Designing a minibinder for a Streptomyces DUF4232 protein

The target is a DUF4232 domain-containing protein from Streptomyces, or possibly one domain of it.

Target sequence: MAIEAGSVCTSLTDRRYEVSCGTTAFGDIRYNCTAGQRVRCPRTAAVTLRNVGRIPMAVIVVSGVREGDRRFAPPTALAPGSTVTLRPRPEGGYFFDILVRSVKPGHGVVKVLAVR

Starting binder, 94 residues: QPPPIVVNVTAAELEELDRLWKIVGMTKDKAELREALRKLRAIHEKHGVPFDPREFLEKEVVSVGVIPSGDYLWVRIQWDDGEVKIYQFRRVPQ

Predicted structure:
Amino acid sequence: MAIEAGSVCTSLTDRRYEVSCGTTAFGDIRYNCTAGQRVRCPRTAAVTLRNVGRIPMAVIVVSGVREGDRRFAPPTALAPGSTVTLRPRPEGGYFFDILVRSVKPGHGVVKVLAVR
Amino acid sequence: QPPPIVVNVTAAELEELDRLWKIVGMTKDKAELREALRKLRAIHEKHGVPFDPREFLEKEVVSVGVIPSGDYLWVRIQWDDGEVKIYQFRRVPQ
Repeated sequence: MAIEAGSVCTSLTDRRYEVSCGTTAFGDIRYNCTAGQRVRCPRTAAVTLRNVGRIPMAVIVVSGVREGDRRFAPPTALAPGSTVTLRPRPEGGYFFDILVRSVKPGHGVVKVLAVR
Repeated sequence: QPPPIVVNVTAAELEELDRLWKIVGMTKDKAELREALRKLRAIHEKHGVPFDPREFLEKEVVSVGVIPSGDYLWVRIQWDDGEVKIYQFRRVPQ
């Protein structure tokens, strides 16, 4: 799934399984960068999400300084109707992925409002 | 976050690990879970990595993430006591 403004990421009804909202990227949540590219791959600086569903969600930023060193942030609560802007840690590092799951039984729906 | 457990595997094993870990995350069938764990143990132990199915049968798993990324498969497991385990499975040439 290529992430862009207007994209929707839906959790499974199973509260346990974390769904990836990113692409199968090498080095970024939206850019599929490969070794040997002539130009540096662009990097995503921030993603703004809104919980447009009816159930609380947990979101996890996956980021890091290099491809082989992924850090999974502590879950951030995202209540229905709430908005959050997520950034990689450290600043300027890779923004590898966003994982979402429902905190209660049912489908959660998260909408991407902005990508920078 | 705990350091990842790194396991170098074949391409076929990486595909099977993706399938099996998704079963662990999604199944509500205890027999299916036990079979997936048995197969996971076999792959891990083949590569010299201990794997204890009891961690998944006797403790409550609250989340499972299964994230493919190029030559890697990342698996994150969290239990209800807050414990986290992270695997990095890497496809290597045979």

The site centres on two target loop stretches, Thr13 to Glu18 and Glu67 to Phe72, along with Pro75 and the strand residues Ile60, Asp97, Leu99 and Arg101. All structures and outcomes here are computed predictions, not laboratory measurements. Each mutant makes swaps in the current lead, initially the starting binder.

1. Relative to the current lead, would Thr27→Gly be expected to raise or lower binding? Lower it, most likely. This loop threonine hydrogen-bonds through its backbone to target Arg16, and the mutant cannot be placed reliably. Glycine keeps those backbone atoms but may make the loop too flexible.

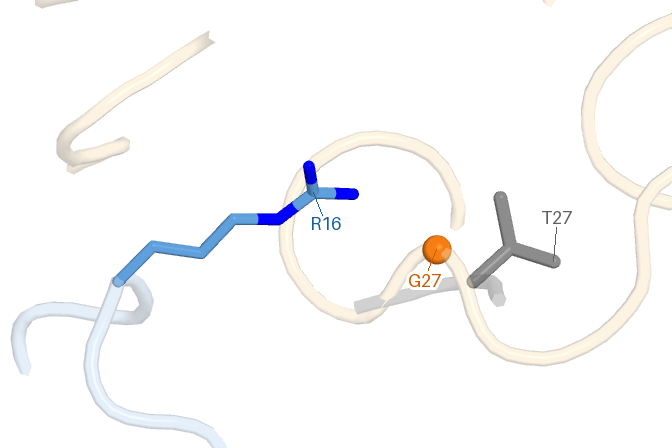
Thr27→Gly near target Arg16, with the old side chain gray, the new one orange and target residues blue. The close-ups each come from a single predicted structure, whose polar contacts are dashed; only those that persist from model to model count as bonds in the text.

2. How does Lys22→Pro/Ser63→Pro/Gly65→Tyr/Arg76→Lys stack up on predicted binding? Behind the current lead. Binder Lys22 rests against target Tyr17, while Ser63 and Arg76 bond to target Glu18; the mutant has no dependable pose. Prolines could distort the first helix and second strand, though no swap is tested alone.

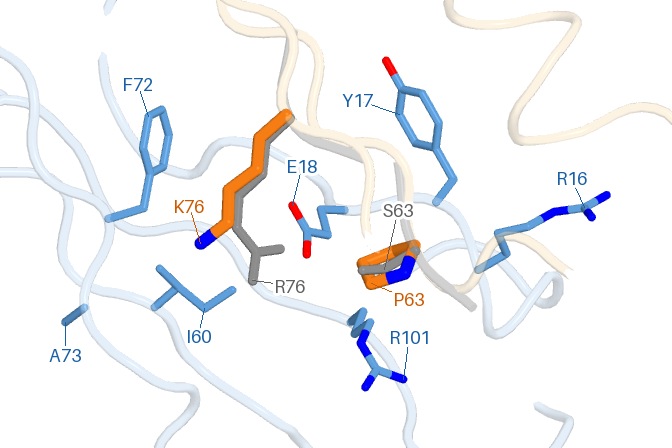
Arg76→Lys and Ser63→Pro, overlaid on the earlier pose, near target Glu18, Phe72 and Arg101.

3. Glu60→Asn: good idea or bad idea for binding? Neither, really. Predicted binding holds steady, and the lead stays. Neither side chain makes a lasting target contact from this loop, which may explain the tolerance.

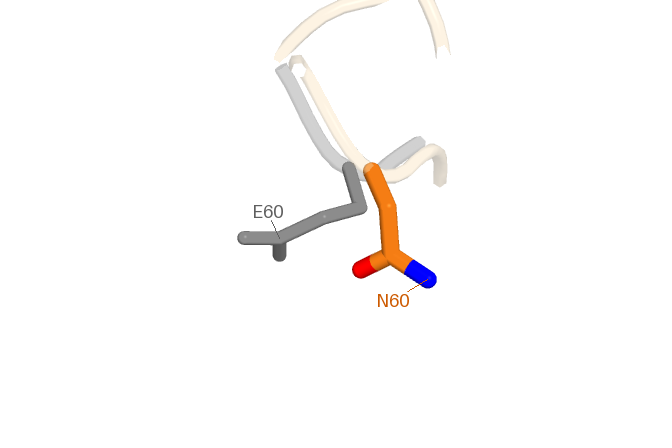
Glu60→Asn, with no target residue close enough to draw.

4. If you introduce Ile67→Ala/Ser69→Asp/Tyr72→Phe/Gln88→Leu, does binding go down? Yes, it is predicted to drop. Binder Ile67 sits against target Phe72 and Leu99, while Ser69 and Gln88 hydrogen-bond to target Arg70 and the Gly68 backbone, respectively. The mutant's placement is uncertain. Alanine may leave a gap, and leucine's side chain cannot hydrogen-bond.

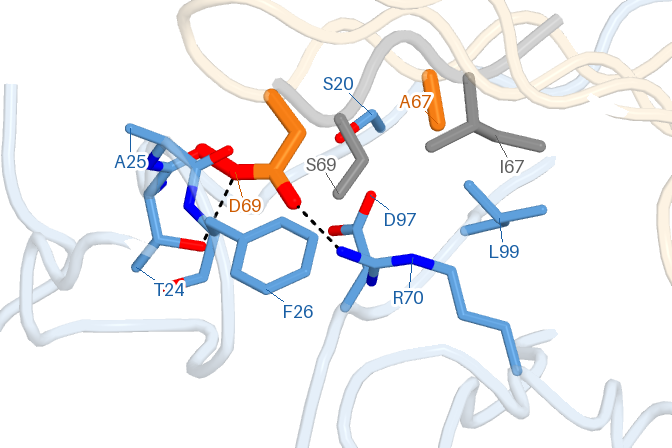
Ser69→Asp and Ile67→Ala near target Arg70, Asp97 and Leu99.

5. Is the modelled effect of Gly25→Trp/Met26→Trp/Gly70→Trp/Ile86→Gln on affinity enhancing, neutral or detrimental? Strongly detrimental. Binder Gly25 bonds through its backbone to target Arg16, Met26 meets target Leu12 and Tyr17, and Ile86 touches target Phe72. No convincing complex emerges, perhaps because the tryptophans crowd the interface and glutamine suits the aromatic patch poorly.

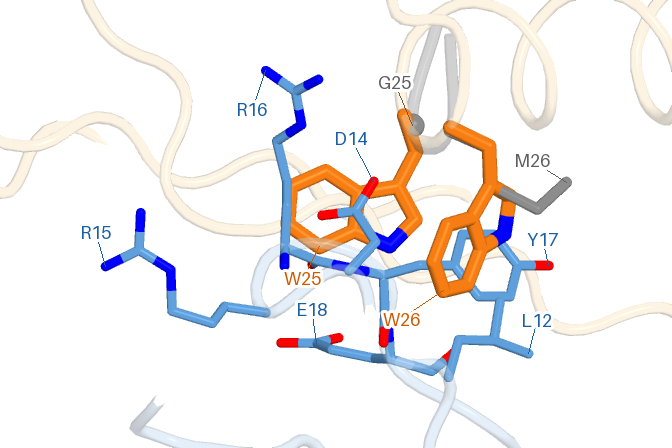
Met26→Trp and Gly25→Trp, overlaid on the earlier pose, near target Leu12, Arg16 and Tyr17.

6. Would Met26→Leu/Lys59→Glu/Ile67→Val/Gln78→Glu be expected to raise or lower binding? Raise it greatly, and this mutant becomes the current lead. Binder Leu26 and Val67 keep their predecessors' hydrophobic partners, while Glu59 makes no steady contact. Position 78, previously unengaged on the third strand, now forms a salt bridge with target Arg101, despite lying near the like-charged target Glu18. Binder Ser63 also gains a hydrogen bond to Arg101, while Gly25 and Thr27 lose theirs to target Arg16. Engaging Arg101 plausibly helps, but no single swap can take the credit.

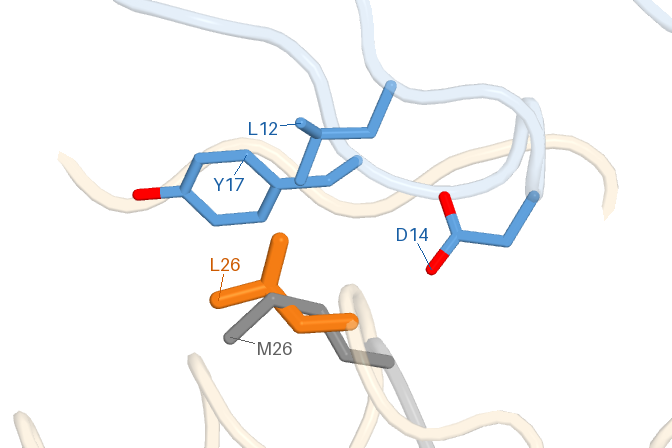
Met26→Leu near target Leu12, Asp14 and Tyr17.

7. How does Leu26→Met/Val62→Leu/Arg76→Tyr/Ile86→Leu compare on predicted binding? Far behind the current lead. Binder Arg76 pairs with target Glu18 and lies against target Ile60 and Phe72, whose ring also meets binder Ile86. The mutant finds no reliable pose. Tyrosine cannot preserve the salt bridge, one possible cause among the four swaps.

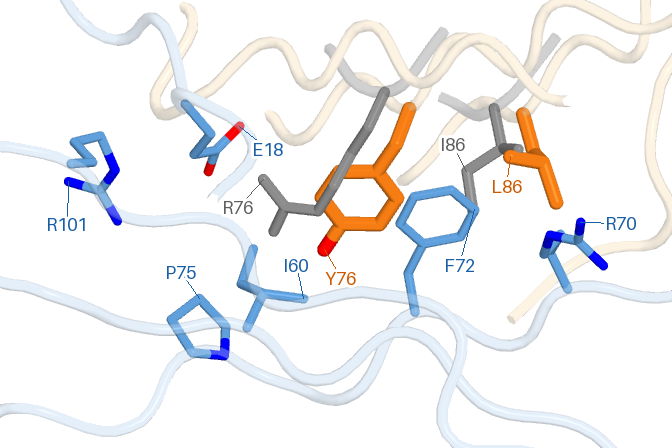
Arg76→Tyr and Ile86→Leu near target Glu18, Ile60 and Phe72.

8. Lys22→Leu/Gly25→Ala/Gly65→Thr/Ser69→Gly: good idea or bad idea? Bad idea; predicted binding drops sharply. The backbones of binder Gly25 and Gly65 hydrogen-bond to target Tyr17 and Glu18, respectively, and Ser69 bonds to target Ala25 and Arg70. The mutant's contacts are unresolved. Added side chains may obstruct the close backbone approach, while position 69 loses its hydroxyl.

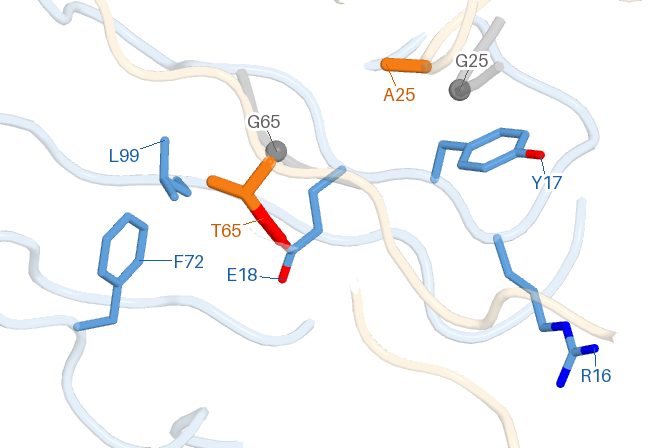
Gly65→Thr and Gly25→Ala near target Arg16, Tyr17 and Glu18.

9. If you introduce Val61→His, does binding go down? No, it is predicted to rise, and the swap carries forward. The loop valine only grazes target Arg16, and histidine has no steady partner. Binder Ser63 gains packing against Arg16, while Gly65 and Val66 lose contacts with target Glu18 and Tyr17. These shifts do not clearly explain the gain.

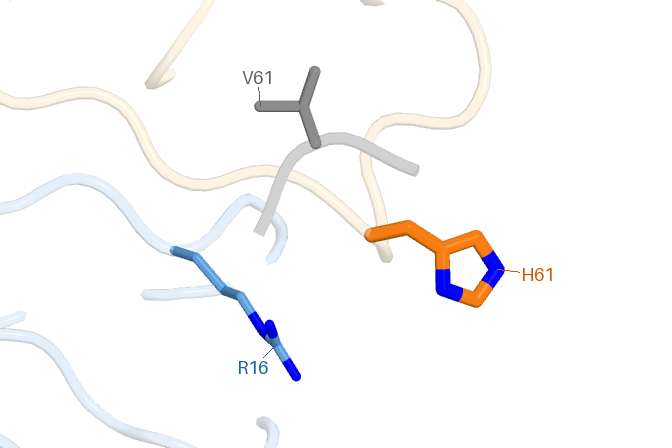
Val61→His near target Arg16.

10. How would you classify the modelled effect of Tyr72→Arg/Trp79→Phe on affinity? Enhancing, so both swaps join the current lead. Neither third-strand position has a steady target contact beforehand, and afterwards Arg72 merely brushes target Gly68. The contacts leave the improvement unexplained.

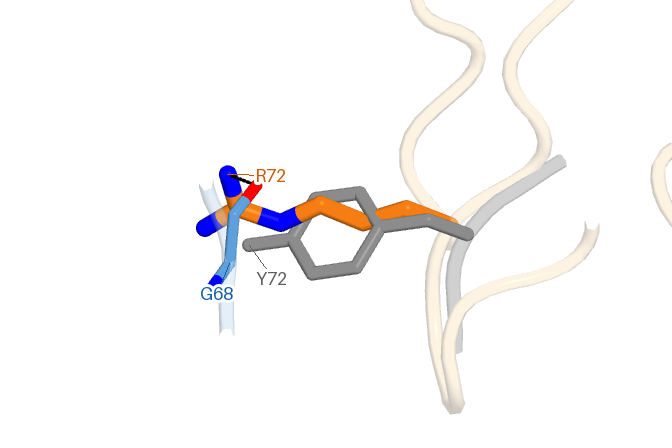
Tyr72→Arg near target Gly68.

11. Would Lys22→Glu/Leu26→Arg/Leu33→Phe/Val62→Ala be expected to raise or lower binding? Lower it substantially. Binder Lys22 and Leu26 both lean on target Tyr17 from the first helix, and the mutant has no trustworthy placement. Reversing one charge and introducing another may disturb that packing, though the other swaps could contribute.

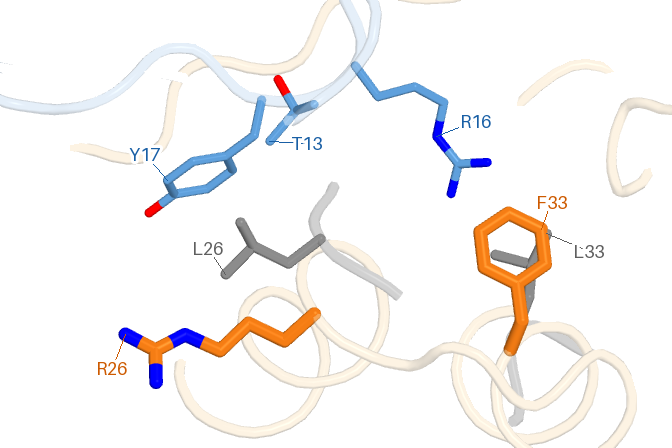
Leu26→Arg and Leu33→Phe, overlaid on the earlier pose, with target Thr13, Arg16 and Tyr17.

12. How does Leu57→Ser/Val64→Ile stack up on predicted binding? Roughly level, so the current lead stays. Binder position 57 has no steady target contact either way. Position 64 keeps its backbone pairing with target Arg16 and Glu18, probably because both side chains suit a strand.

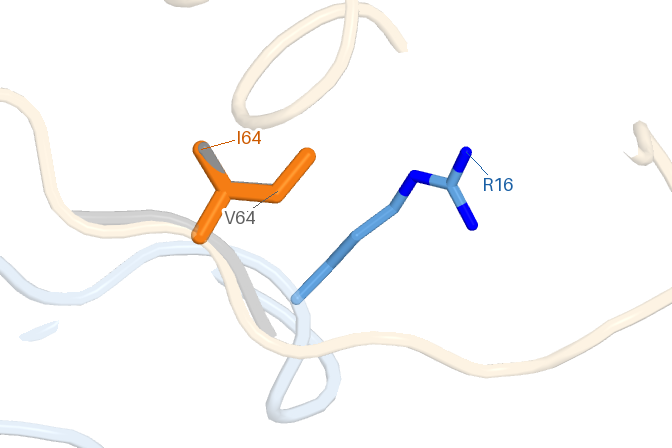
Val64→Ile near target Arg16.

13. Val67→Gln: good idea or bad idea? Bad idea; computed binding falls. Valine nestles against target Phe72 and Leu99. Glutamine keeps Leu99 and adds a hydrogen bond to target Asp97, but loses Phe72, and binder Ser63 loses its bond to target Arg101. The new polar contact apparently cannot repay those losses.

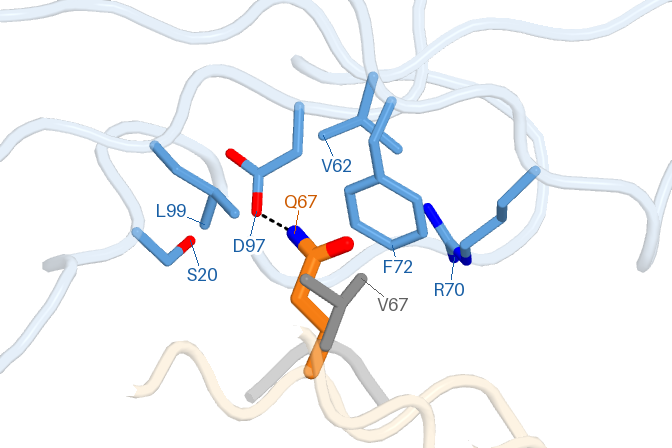
Val67→Gln near target Phe72, Asp97 and Leu99.

14. If you introduce Glu60→Asn/Val64→Ile, does binding go down? No, it is predicted to hold steady, and neither swap is kept. Binder position 60 goes from grazing target Arg15 and Arg16 to a backbone hydrogen bond with Arg16, while Ile64 preserves the strand pairing. Extra contacts need not improve a design.

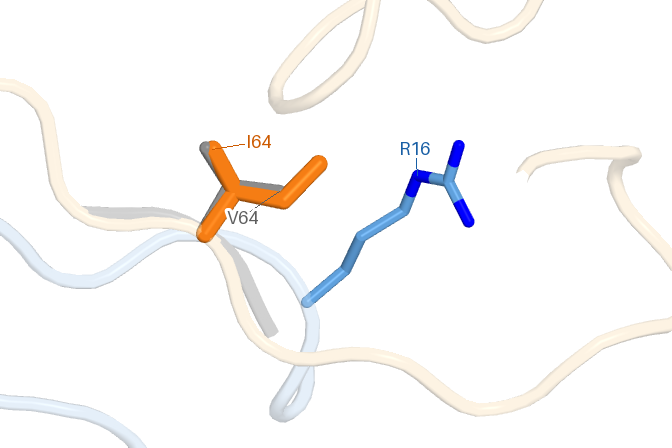
Val64→Ile beside target Arg16.

15. Is the modelled effect of Val62→Gly/Ile86→Met enhancing, neutral or detrimental? Detrimental. Binder position 62 still skims target Arg15 and Arg16, and position 86 still meets target Phe72. Binder Glu60 gains a salt bridge to target Arg15, but Ser63 loses its bond to target Arg101 and Arg76 its packing against target Ile60. Greater flexibility from either swap may be responsible.

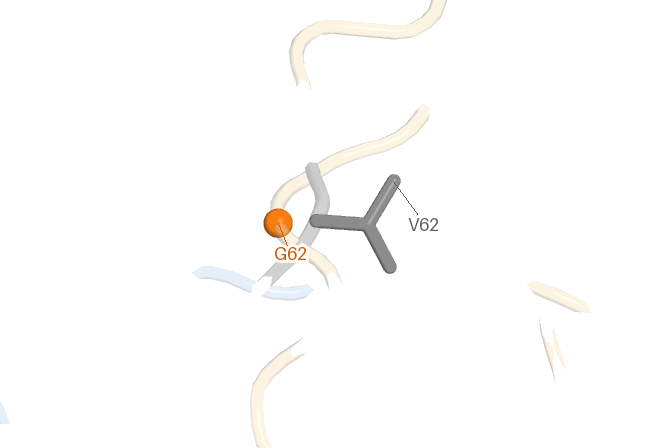
Val62→Gly, with no target residue close enough to draw.

16. Would Leu33→Arg be expected to raise or lower binding? Neither; it likely leaves binding unchanged, and the current lead stays. This second-helix position makes no steady target contact with either side chain. Binder Ser63 loses its bond to target Arg101 here too, suggesting that this loss alone is not decisive.

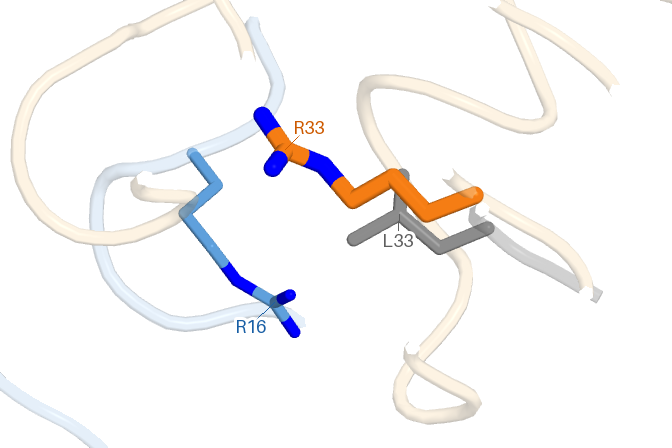
Leu33→Arg with target Arg16.

The best design is mutant 10, which carries Met26→Leu/Lys59→Glu/Val61→His/Ile67→Val/Tyr72→Arg/Gln78→Glu/Trp79→Phe. It is predicted to bind far better than the starting binder, with a confidently modelled interface.

Final sequence: QPPPIVVNVTAAELEELDRLWKIVGLTKDKAELREALRKLRAIHEKHGVPFDPREFLEEEHVSVGVVPSGDRLWVRIEFDDGEVKIYQFRRVPQ

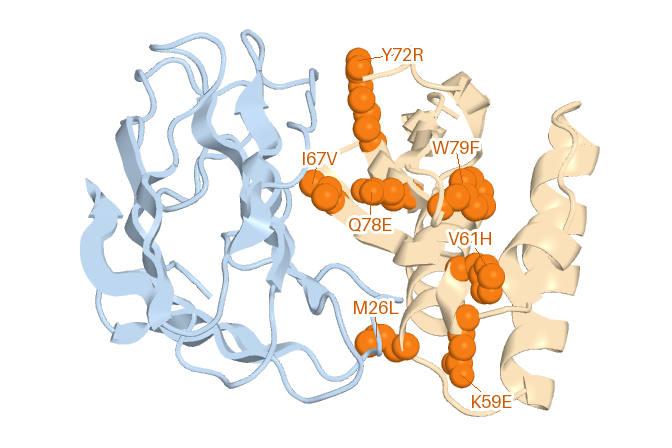
The final complex, with the target pale blue, the binder pale orange and side chains that differ from the start as orange spheres.

The predictions favor a binder whose second strand pairs with the backbone of target Arg16 and Glu18, using valine or isoleucine at position 64. Binder Val67, Trp74 and Ile86 supply hydrophobic packing around target Phe72, while Lys22 and Leu26 cover target Tyr17. Small hydroxyl side chains suit binder positions 63 and 69, the first reaching target Glu18 and Arg101, the second target Arg70.

They also favor complementary charges: binder Arg76 opposite target Glu18, and Glu78 opposite target Arg101. In the final model, binder Lys28, Glu59 and Asp80 additionally pair with target Asp14, Arg16 and Arg15, respectively.

The clearest swaps to avoid are glycine at binder position 27 and glutamine at 67, each tested alone. Combined mutants also caution against prolines in the contacting helix and strand, larger residues at Gly25 or Gly65, tryptophan or arginine at 26, and replacing Ser69, Arg76 or Ile86, though their individual costs remain unknown.